Student: The target is the putative ABC transporter ATP-binding protein YbbL from Pseudomonadota, possibly just one domain of it: MASLHLQQFATHHVGPLGLSVAAAECVCVEGASGSGKTLLLRAIADLDPHRGEARCDDAVCSAMPAPAWRRAVALVAAESQWWSELVGDHFADGVDADWLARLDLPAAAMSWQVARCSTGERQRLALLRTLMQAPAVLLLDEPTGNLDEQNTRRVESLLADYRLQRQAALLWVSHDKGQIGRVAQRHFVLDQGQLHECGRR

The starting design is a 77-residue minibinder: MELWEVFDSFPEDVRKKIRKIIAYALYGPNQGGLTEEEYEEALEELGDEEVQFLEELSYALGDERFLEEVRKIRELR

Folding the sequences together gives this model.
């Protein structure tokens, strides 16, 4: 049974398409700017309307309230949003100190003002904020786009461990072919609203 | 005015309630958080300024589902 299953799934100019992402599987999607990668992820996260069906195991997106769906299927957006002055105010259940350290962030980060964080710090903190909710499916929209190479590798390592330890399904949008080669079990190109699976070399 | 400046202007007990509402809306029910019934009650108990804040936050998040729910509360006022 796949952790994420899309059937005749469509939003805006994307789809109708099908895709399954199994438990503990990372599937990458690439495509040209404007191909609809972000629109696809947002629709799967129930941030935008969609046609067709999205399921997480037996749970059907359209048959449940968005908060209940998002307990299982969570989006890490390309640009993070913050609604309180302090970083720690965004971590309702606390934060895993080991995960902070793995991302080169001190425990003191919980006392930082968001406005003084770098873009890369905010990106790593937004990822952790989502992981602490322990979703079964992660939708990742360029999750390392604002990071240097060292921090990119830290995020890749943490997400690989999360995927295996939690048996999580990852749908990962990236334009970095090297990263795709490092993290993906399968990868697709989104072109003209359709997904085309790429062969390995 | 930044969203966080507005948020920080609320009393501490209101900020705690709003954080729980946001966590439920974004991540769903979790341990130690609101139940669905508590979430609905918490939204109905908010004053006009808090509802306006949540509407602005919903826009910033691009969350049409949350925005729709917040707007329903305003319509009942």
């Amino acid at each position: 049974m796949a952790s994420l299953h899309l059937q005749q799934f469509a939003t805006h100019h994307v789809g109708p398409l099908g895709l399954s992402v199994a438990a503990a599987e990372c599937v990458c999607v690439e495509g040209a700017s404007g191909s609809g990668k972000t629109l696809l992820l947002r629709a799967i996260a129930d941030l935008d309307p969609h046609r067709g069906e999205a399921r997480c195991d037996d749970a059907v997106c359209s048959a449940m309230p968005a908060p209940a769906w998002r307990r299982a299927v969570a989006l890490v957006a390309a640009e993070s949003q913050w609604w309180s002055e302090l970083v720690g105010d965004h971590f309702a259940d606390g934060v895993d100190a080991d995960w902070l350290a793995r991302l080169d962030l001190p425990a003191a980060a919980m006392s930082w003002q968001v406005a003084r964080c770098s873009t890369g710090e905010r990106q790593r903190l937004a990822l952790l904020r989502t992981l602490m909710q322990a979703p079964a499916v992660l939708l990742l929209d360029e999750p390392t786009g604002n990071l240097d190479e060292q921090n990119t590798r830290r995020v890749e390592s943490l997400l690989a461990d999360y995927r295996l330890q939690r048996q999580a399904a990852l749908l990962w949008v990236s334009h970095d072919k090297g990263q795709i080669g490092r993290v993906a079990q399968r990868h697709f190109v989104l072109d003209q609203g359709q997904l085309h699976e790429c062969g390995r070399r | 005015m930044e969203l966080w400046e507005v948020f920080d202007s609320f009393p501490e007990d209101v900020r705690k309630k709003i954080r729980k509402i946001i966590a439920y809306a974004l991540y769903g029910p979790n341990q130690g958080g609101l139940t669905e019934e508590e979430y609905e009650e918490a939204l109905e108990e908010l004053g006009d300024e808090e509802v306006q804040f949540l509407e602005e936050l919903s826009y910033a998040l691009g969350d049409e589902r949350f925005l729709e729910e917040v707007r329903k509360i305003r319509e009942l006022r």

Where do they meet?

Tutor: All the structures and outcomes here are computed, and none is measured. The binder's second helix lies against the target's Trp83, Pro67, Arg70, Arg71, Arg129 and Gln133. Its first helix reaches the target's Ser84 and Glu85, its fourth approaches Gln81 and Trp83, and the loop leading into its fifth meets Arg42, Asp46 and Leu47.

Student: Take Arg65→Glu. In the binder's fifth helix, Arg65 forms a salt bridge with the target's Asp46 and packs against it and Ala66. What happens?

Tutor: The predicted loss is large, and the variant has no reliable placement on the target. The likely cause is that two repelling acids replace an attractive pair. The starting design remains the parent sequence, the best so far and the one we build on.

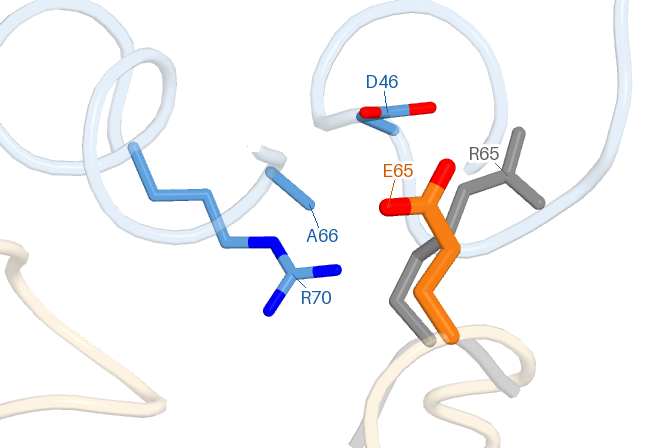
Arg65→Glu beside the target's Asp46, Ala66 and Arg70, with the old side chain gray, the new one orange and target residues blue. Only one of the repeated predictions is pictured each time, with dashes for its possible hydrogen bonds; the text follows the consensus of the predictions, so the two can differ.

Student: What about Asp63→Asn? This binder loop residue rests on the target's Leu47 and pairs with Arg70.

Tutor: That variant is far inferior by the score, and its binding position is uncertain. Asparagine has nearly the shape of aspartate but no charge, which suggests that the salt bridge to Arg70 matters.

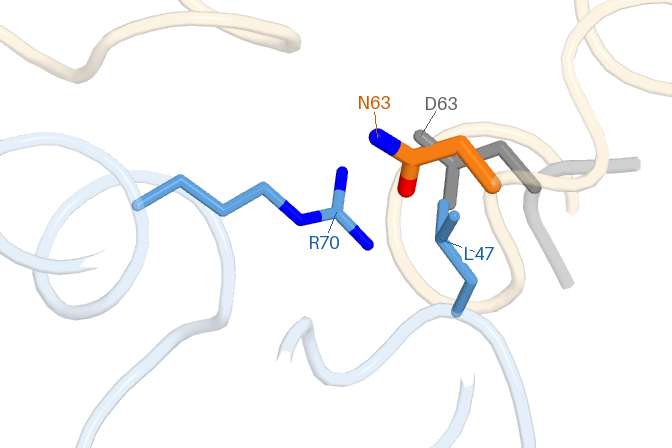
Asp63→Asn near the target's Leu47 and Arg70, with the variant overlaid on the earlier design's pose.

Student: And Arg19→Asn, in the second helix? The binder's arginine lies against the target's Asp89 and makes a salt bridge with it.

Tutor: It is expected to be a much stronger binder, and it becomes the parent sequence. Asn19 gives up the salt bridge and hydrogen-bonds to the target's Trp83. A short amide may suit this spot better than a long, flexible arginine, whose ion pair must compete with water.

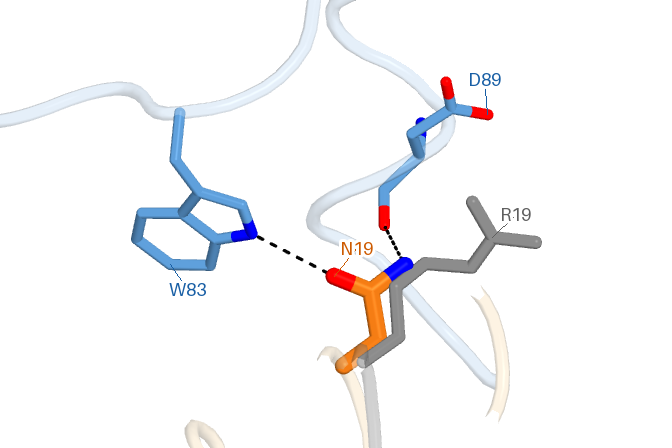
Arg19→Asn with the target's Trp83 and Asp89.

Student: One turn along, the binder's Ala23 has no consistent contact with the target. How does Ala23→Phe fare?

Tutor: It brings a predicted gain, so the parent sequence now carries Arg19→Asn/Ala23→Phe. The ring lies against the target's Trp83, His90 and Ala92, apparently covering surface that alanine is too short to reach.

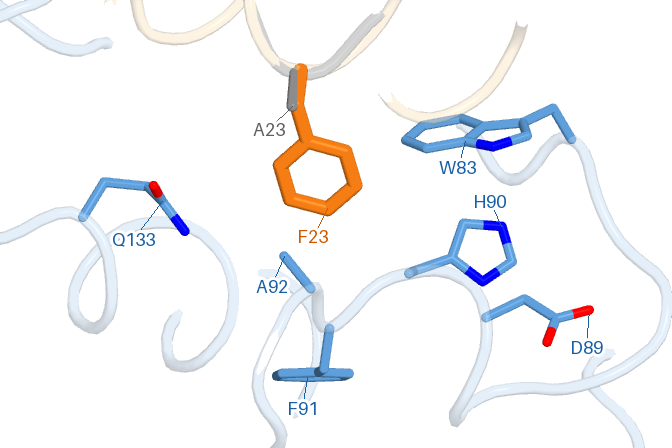
Ala23→Phe among the target's Trp83, Asp89, His90, Phe91, Ala92 and Gln133.

Student: Asp8, in the binder's first helix, sits near a like charge, the target's Glu85. What does Asp8→Val do?

Tutor: The prediction is about level, and the parent sequence stays. Valine removes the charge but only grazes Glu85. Perhaps water already screens the repulsion, leaving little to relieve.

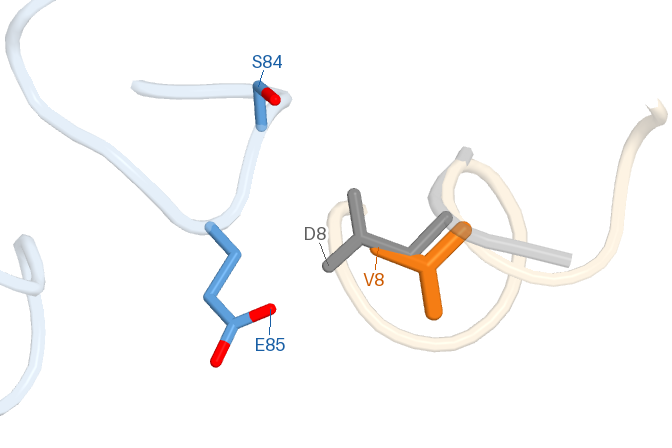
Asp8→Val near the target's Ser84 and Glu85.

Student: How about Tyr24→Trp? That second-helix tyrosine leans on the target's Pro67.

Tutor: A much weaker binder is expected. Tryptophan still meets Pro67, but the binder's Tyr27 loses its packing against the target's Thr130. The bigger ring may disturb how the helix sits, though the contacts reveal little more.

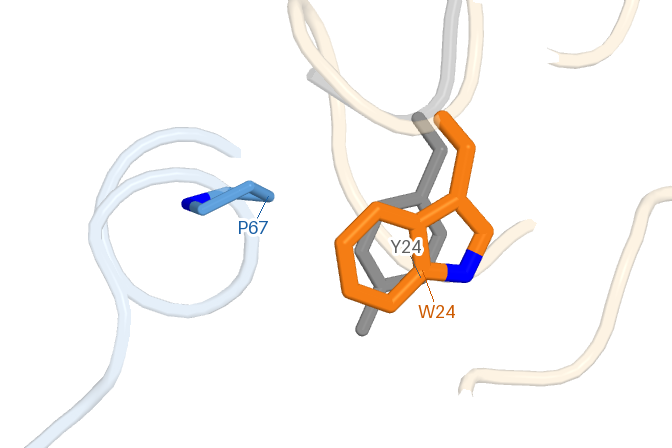
Tyr24→Trp beside the target's Pro67.

Student: Suppose we make Phe23→Gln, replacing the ring that touches the target's Trp83, His90 and Ala92.

Tutor: By the score the two are comparable, and Phe23 stays. Glutamine keeps the contact with Ala92 and hydrogen-bonds to the backbone of His90, which may compensate for the lost packing. The position does not seem to require an aromatic ring.

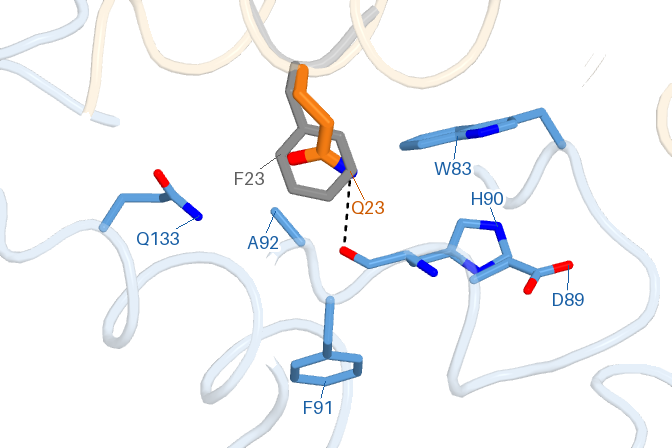
Phe23→Gln with the target's Trp83, His90, Ala92 and their neighbors.

Student: Tyr24→Phe removes just the hydroxyl from the binder's ring on Pro67. What is the result?

Tutor: A large predicted loss. As with tryptophan, the Pro67 contact survives while Tyr27 comes away from the target's Thr130. Excess bulk cannot explain both variants. Both lack tyrosine's hydroxyl, so that group may matter, but no hydrogen bond from it to the target appears, and the cause stays unresolved.

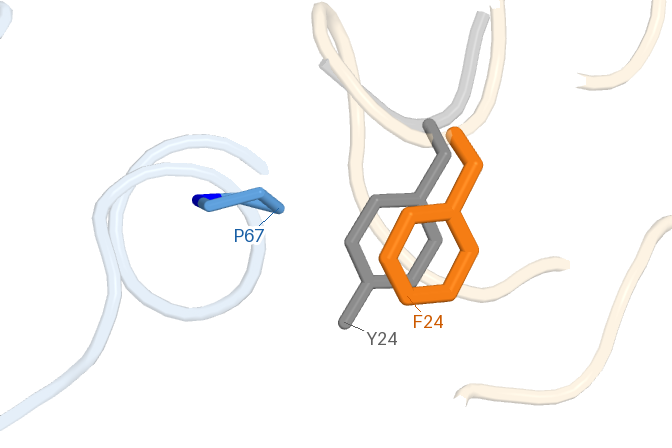
Tyr24→Phe against the target's Pro67.

Student: In the binder's fourth helix, Phe53 only brushes the target's Trp83. What comes of Phe53→Val?

Tutor: The variant is far inferior by the score and has no dependable docked arrangement. So marginal a contact hardly accounts for that. Phe53 may support the binder's own fold, where valine would fill less space and suit a helix less well.

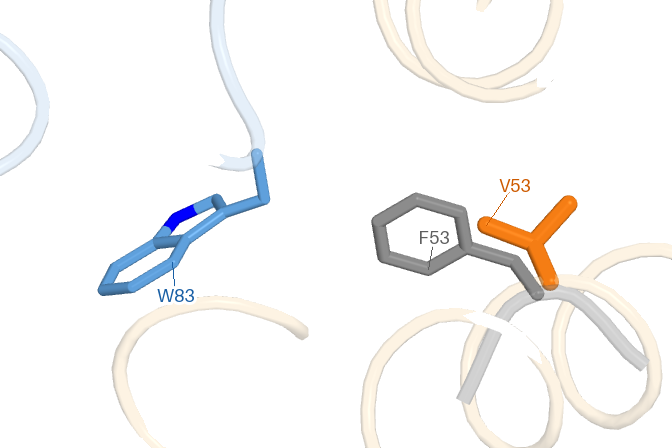
Phe53→Val near the target's Trp83, with the variant superimposed on the earlier design's pose.

Student: What if the binder's Phe23, on Trp83, His90 and Ala92, changes instead by Phe23→Leu?

Tutor: Predicted binding is essentially unchanged, so phenylalanine is retained. Leucine reaches Trp83 and Ala92, though not His90. Three quite different side chains now perform alike, suggesting that extending farther than alanine counts for more than the exact chemistry.

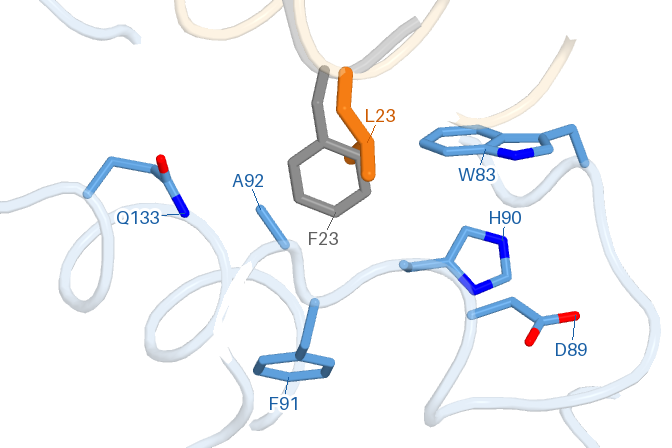
Phe23→Leu with the target's Trp83, His90, Ala92 and surrounding residues.

Student: The binder's Ala25, also in the second helix, hydrogen-bonds through its backbone to the target's Arg70. What about Ala25→Tyr?

Tutor: This is expected to be a far weaker binder. The backbone bond persists and the tyrosine meets Pro67, but the whole binder shifts. Its Asn19 and Lys20 gain packing on the target's Trp83, and its Pro29 on Arg71, while its Trp4 leaves Ser84 and Glu85 and its Phe7 leaves Trp83. There is probably no room for the ring in the original arrangement.

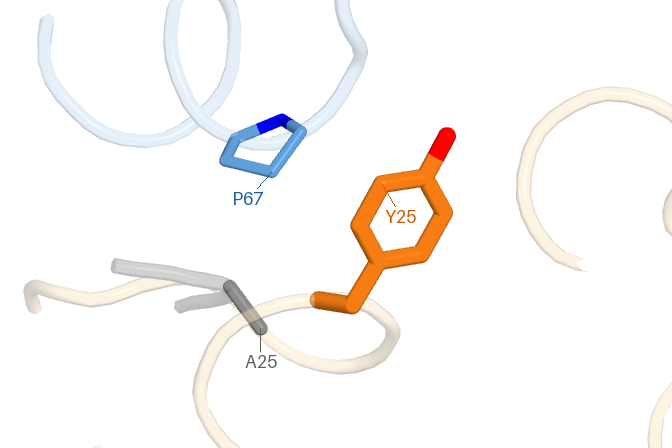
Ala25→Tyr next to the target's Pro67.

Student: And Phe7→Ala? That first-helix ring packs against the target's Trp83 and Ser84.

Tutor: There is no appreciable predicted change, and the parent sequence stands. Alanine scarcely reaches Trp83, and the binder's Phe23 loses touch with Ala92. However, the binder's Trp4 picks up the target's Trp82, Val114 and Ala115, which may offset those losses.

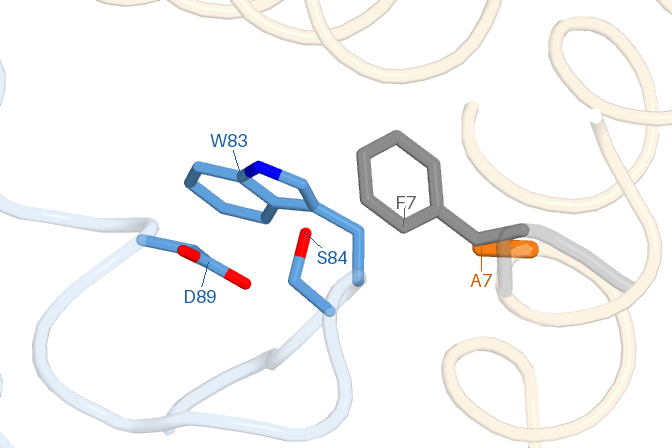
Phe7→Ala near the target's Trp83, Ser84 and Asp89.

Student: The binder's Tyr27 makes a backbone-to-backbone hydrogen bond with the target's Arg71, hydrogen-bonds to Arg129, and packs against Arg129, Thr130 and Gln133. How does Tyr27→Leu compare?

Tutor: It is inferior by the score. Of those contacts, leucine keeps only the packing on Gln133. This partly polar patch seems to suit tyrosine, which offers both a broad ring and a hydrogen-bonding tip.

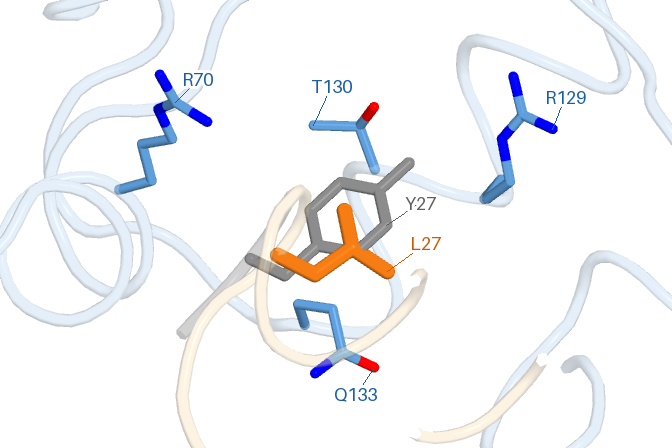
Tyr27→Leu among the target's Arg70, Arg129, Thr130 and Gln133.

Student: What about Ala60→Thr, in the fourth helix, where the binder's backbone hydrogen-bonds to the target's Gln81?

Tutor: The variant is predicted to bind about as well, and is not carried forward. Threonine makes only a glancing contact with Gln81, and the hydrogen bond is gone, so that bond probably contributes little.

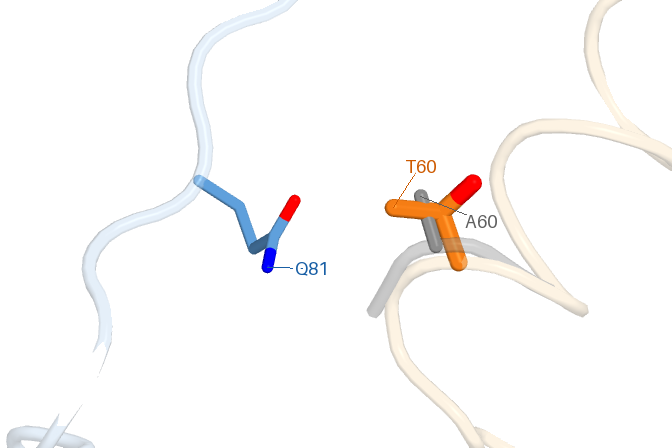
Ala60→Thr beside the target's Gln81.

Student: Consider Ala25→Leu, at the binder position whose backbone bonds to the target's Arg70.

Tutor: The predicted loss is large. The bond remains, but the binder moves, and its Trp4 and Phe7 lose the same contacts as with tyrosine. Its Lys20 now meets the target's Trp83, and its Phe23 meets Gln81 and Trp82. Since both larger side chains displace the binder, position 25 probably needs to be small.

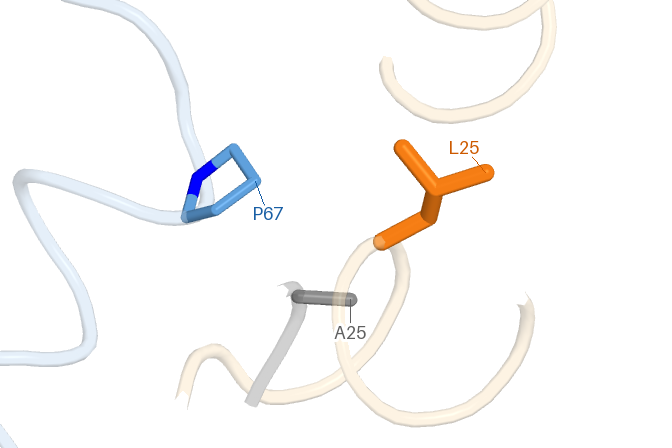
Ala25→Leu near the target's Pro67.

Student: What does Arg65→Glu do now that the parent sequence has Asn19 and Phe23? The arginine still pairs with the target's Asp46 and touches Ala66.

Tutor: A weaker binder is expected, though the drop is smaller than before and the complex has a defined arrangement. Glu65 touches Ala66 but sits close to the negative Asp46, and the binder's Glu64 loses its backbone hydrogen bond with the target's Leu47. The two retained substitutions may help hold the binder in place despite the repulsion.

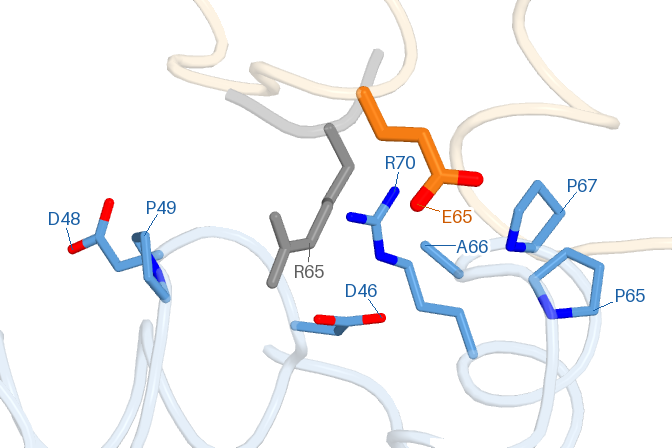
Arg65→Glu with the target's Asp46, Asp48, Ala66, Arg70 and nearby prolines.

Student: Leu61, in the binder's fourth helix, rests against the target's Gln81. How does Leu61→His fare?

Tutor: It gives a predicted loss. Histidine also rests against Gln81, so the contacts do not explain the difference. A flat, polar ring may simply fit this space less well than leucine.

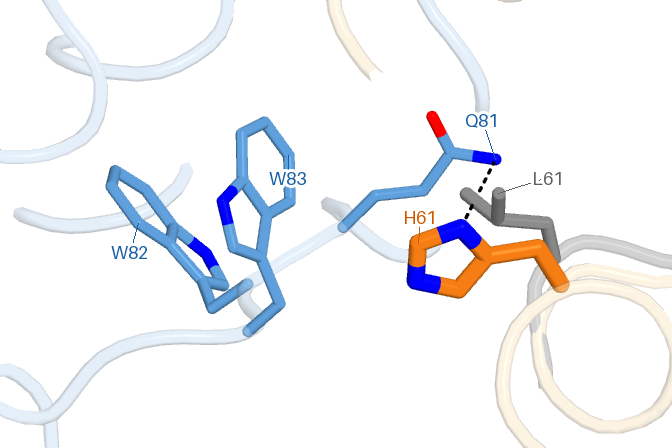
Leu61→His by the target's Gln81, Trp82 and Trp83.

Student: And Leu26→Met, where the binder's second helix presses on the target's Trp83?

Tutor: The score barely distinguishes them, and leucine stays. Methionine also packs on Trp83, consistent with a position that accepts either hydrophobic side chain of about this size.

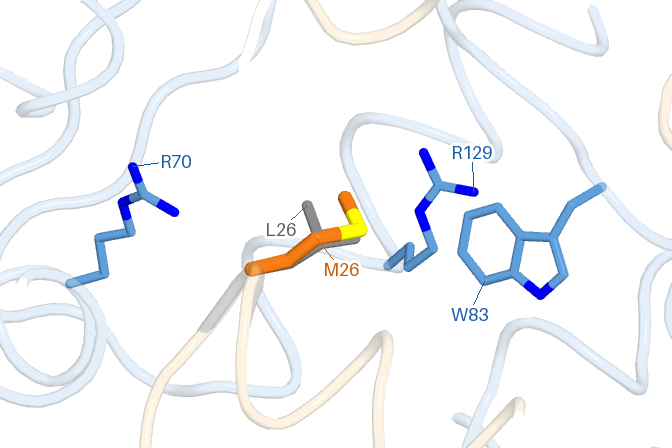
Leu26→Met with the target's Arg70, Trp83 and Arg129.

Student: Which design is best overall?

Tutor: The one carrying Arg19→Asn/Ala23→Phe, which is expected to be a much stronger binder than the starting design. Its interface is confidently predicted, with Asn19 hydrogen-bonding to both the target's Trp83 and the backbone of Asp89. Its sequence is: MELWEVFDSFPEDVRKKINKIIFYALYGPNQGGLTEEEYEEALEELGDEEVQFLEELSYALGDERFLEEVRKIRELR

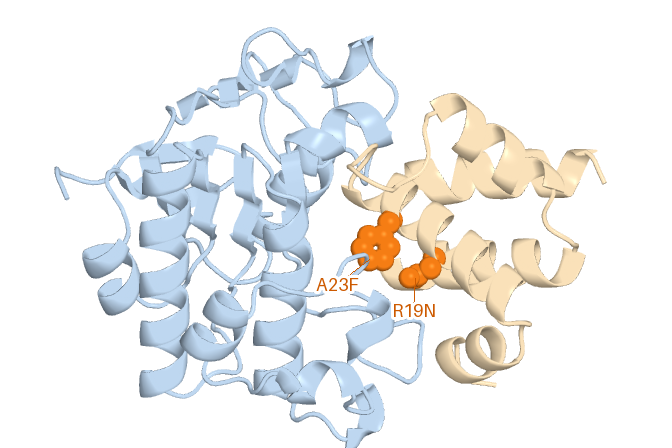
The final complex, with the target pale blue, the binder pale orange and the side chains that differ from the start as orange spheres.

Student: So what does this target want from a binder?

Tutor: Around the target's Trp83, the predictions favor a short amide at binder position 19, a hydrophobic side chain at 26, and something larger than alanine at 23, where phenylalanine, leucine and glutamine do about equally well. They favor tyrosine at 24 against Pro67, tyrosine at 27 against Arg129, Thr130 and Gln133, and leucine at 61 beside Gln81. They also favor two complementary charges, the binder's Asp63 facing Arg70 and its Arg65 facing Asp46.

Binder positions 7, 8 and 60 tolerate the substitutions tried, with no predicted benefit. The changes the predictions warn against are adding bulk at 25, swapping Tyr24 for phenylalanine or tryptophan, neutralizing Asp63, reversing the charge at 65, and shrinking Phe53, even though it makes so little contact with the target.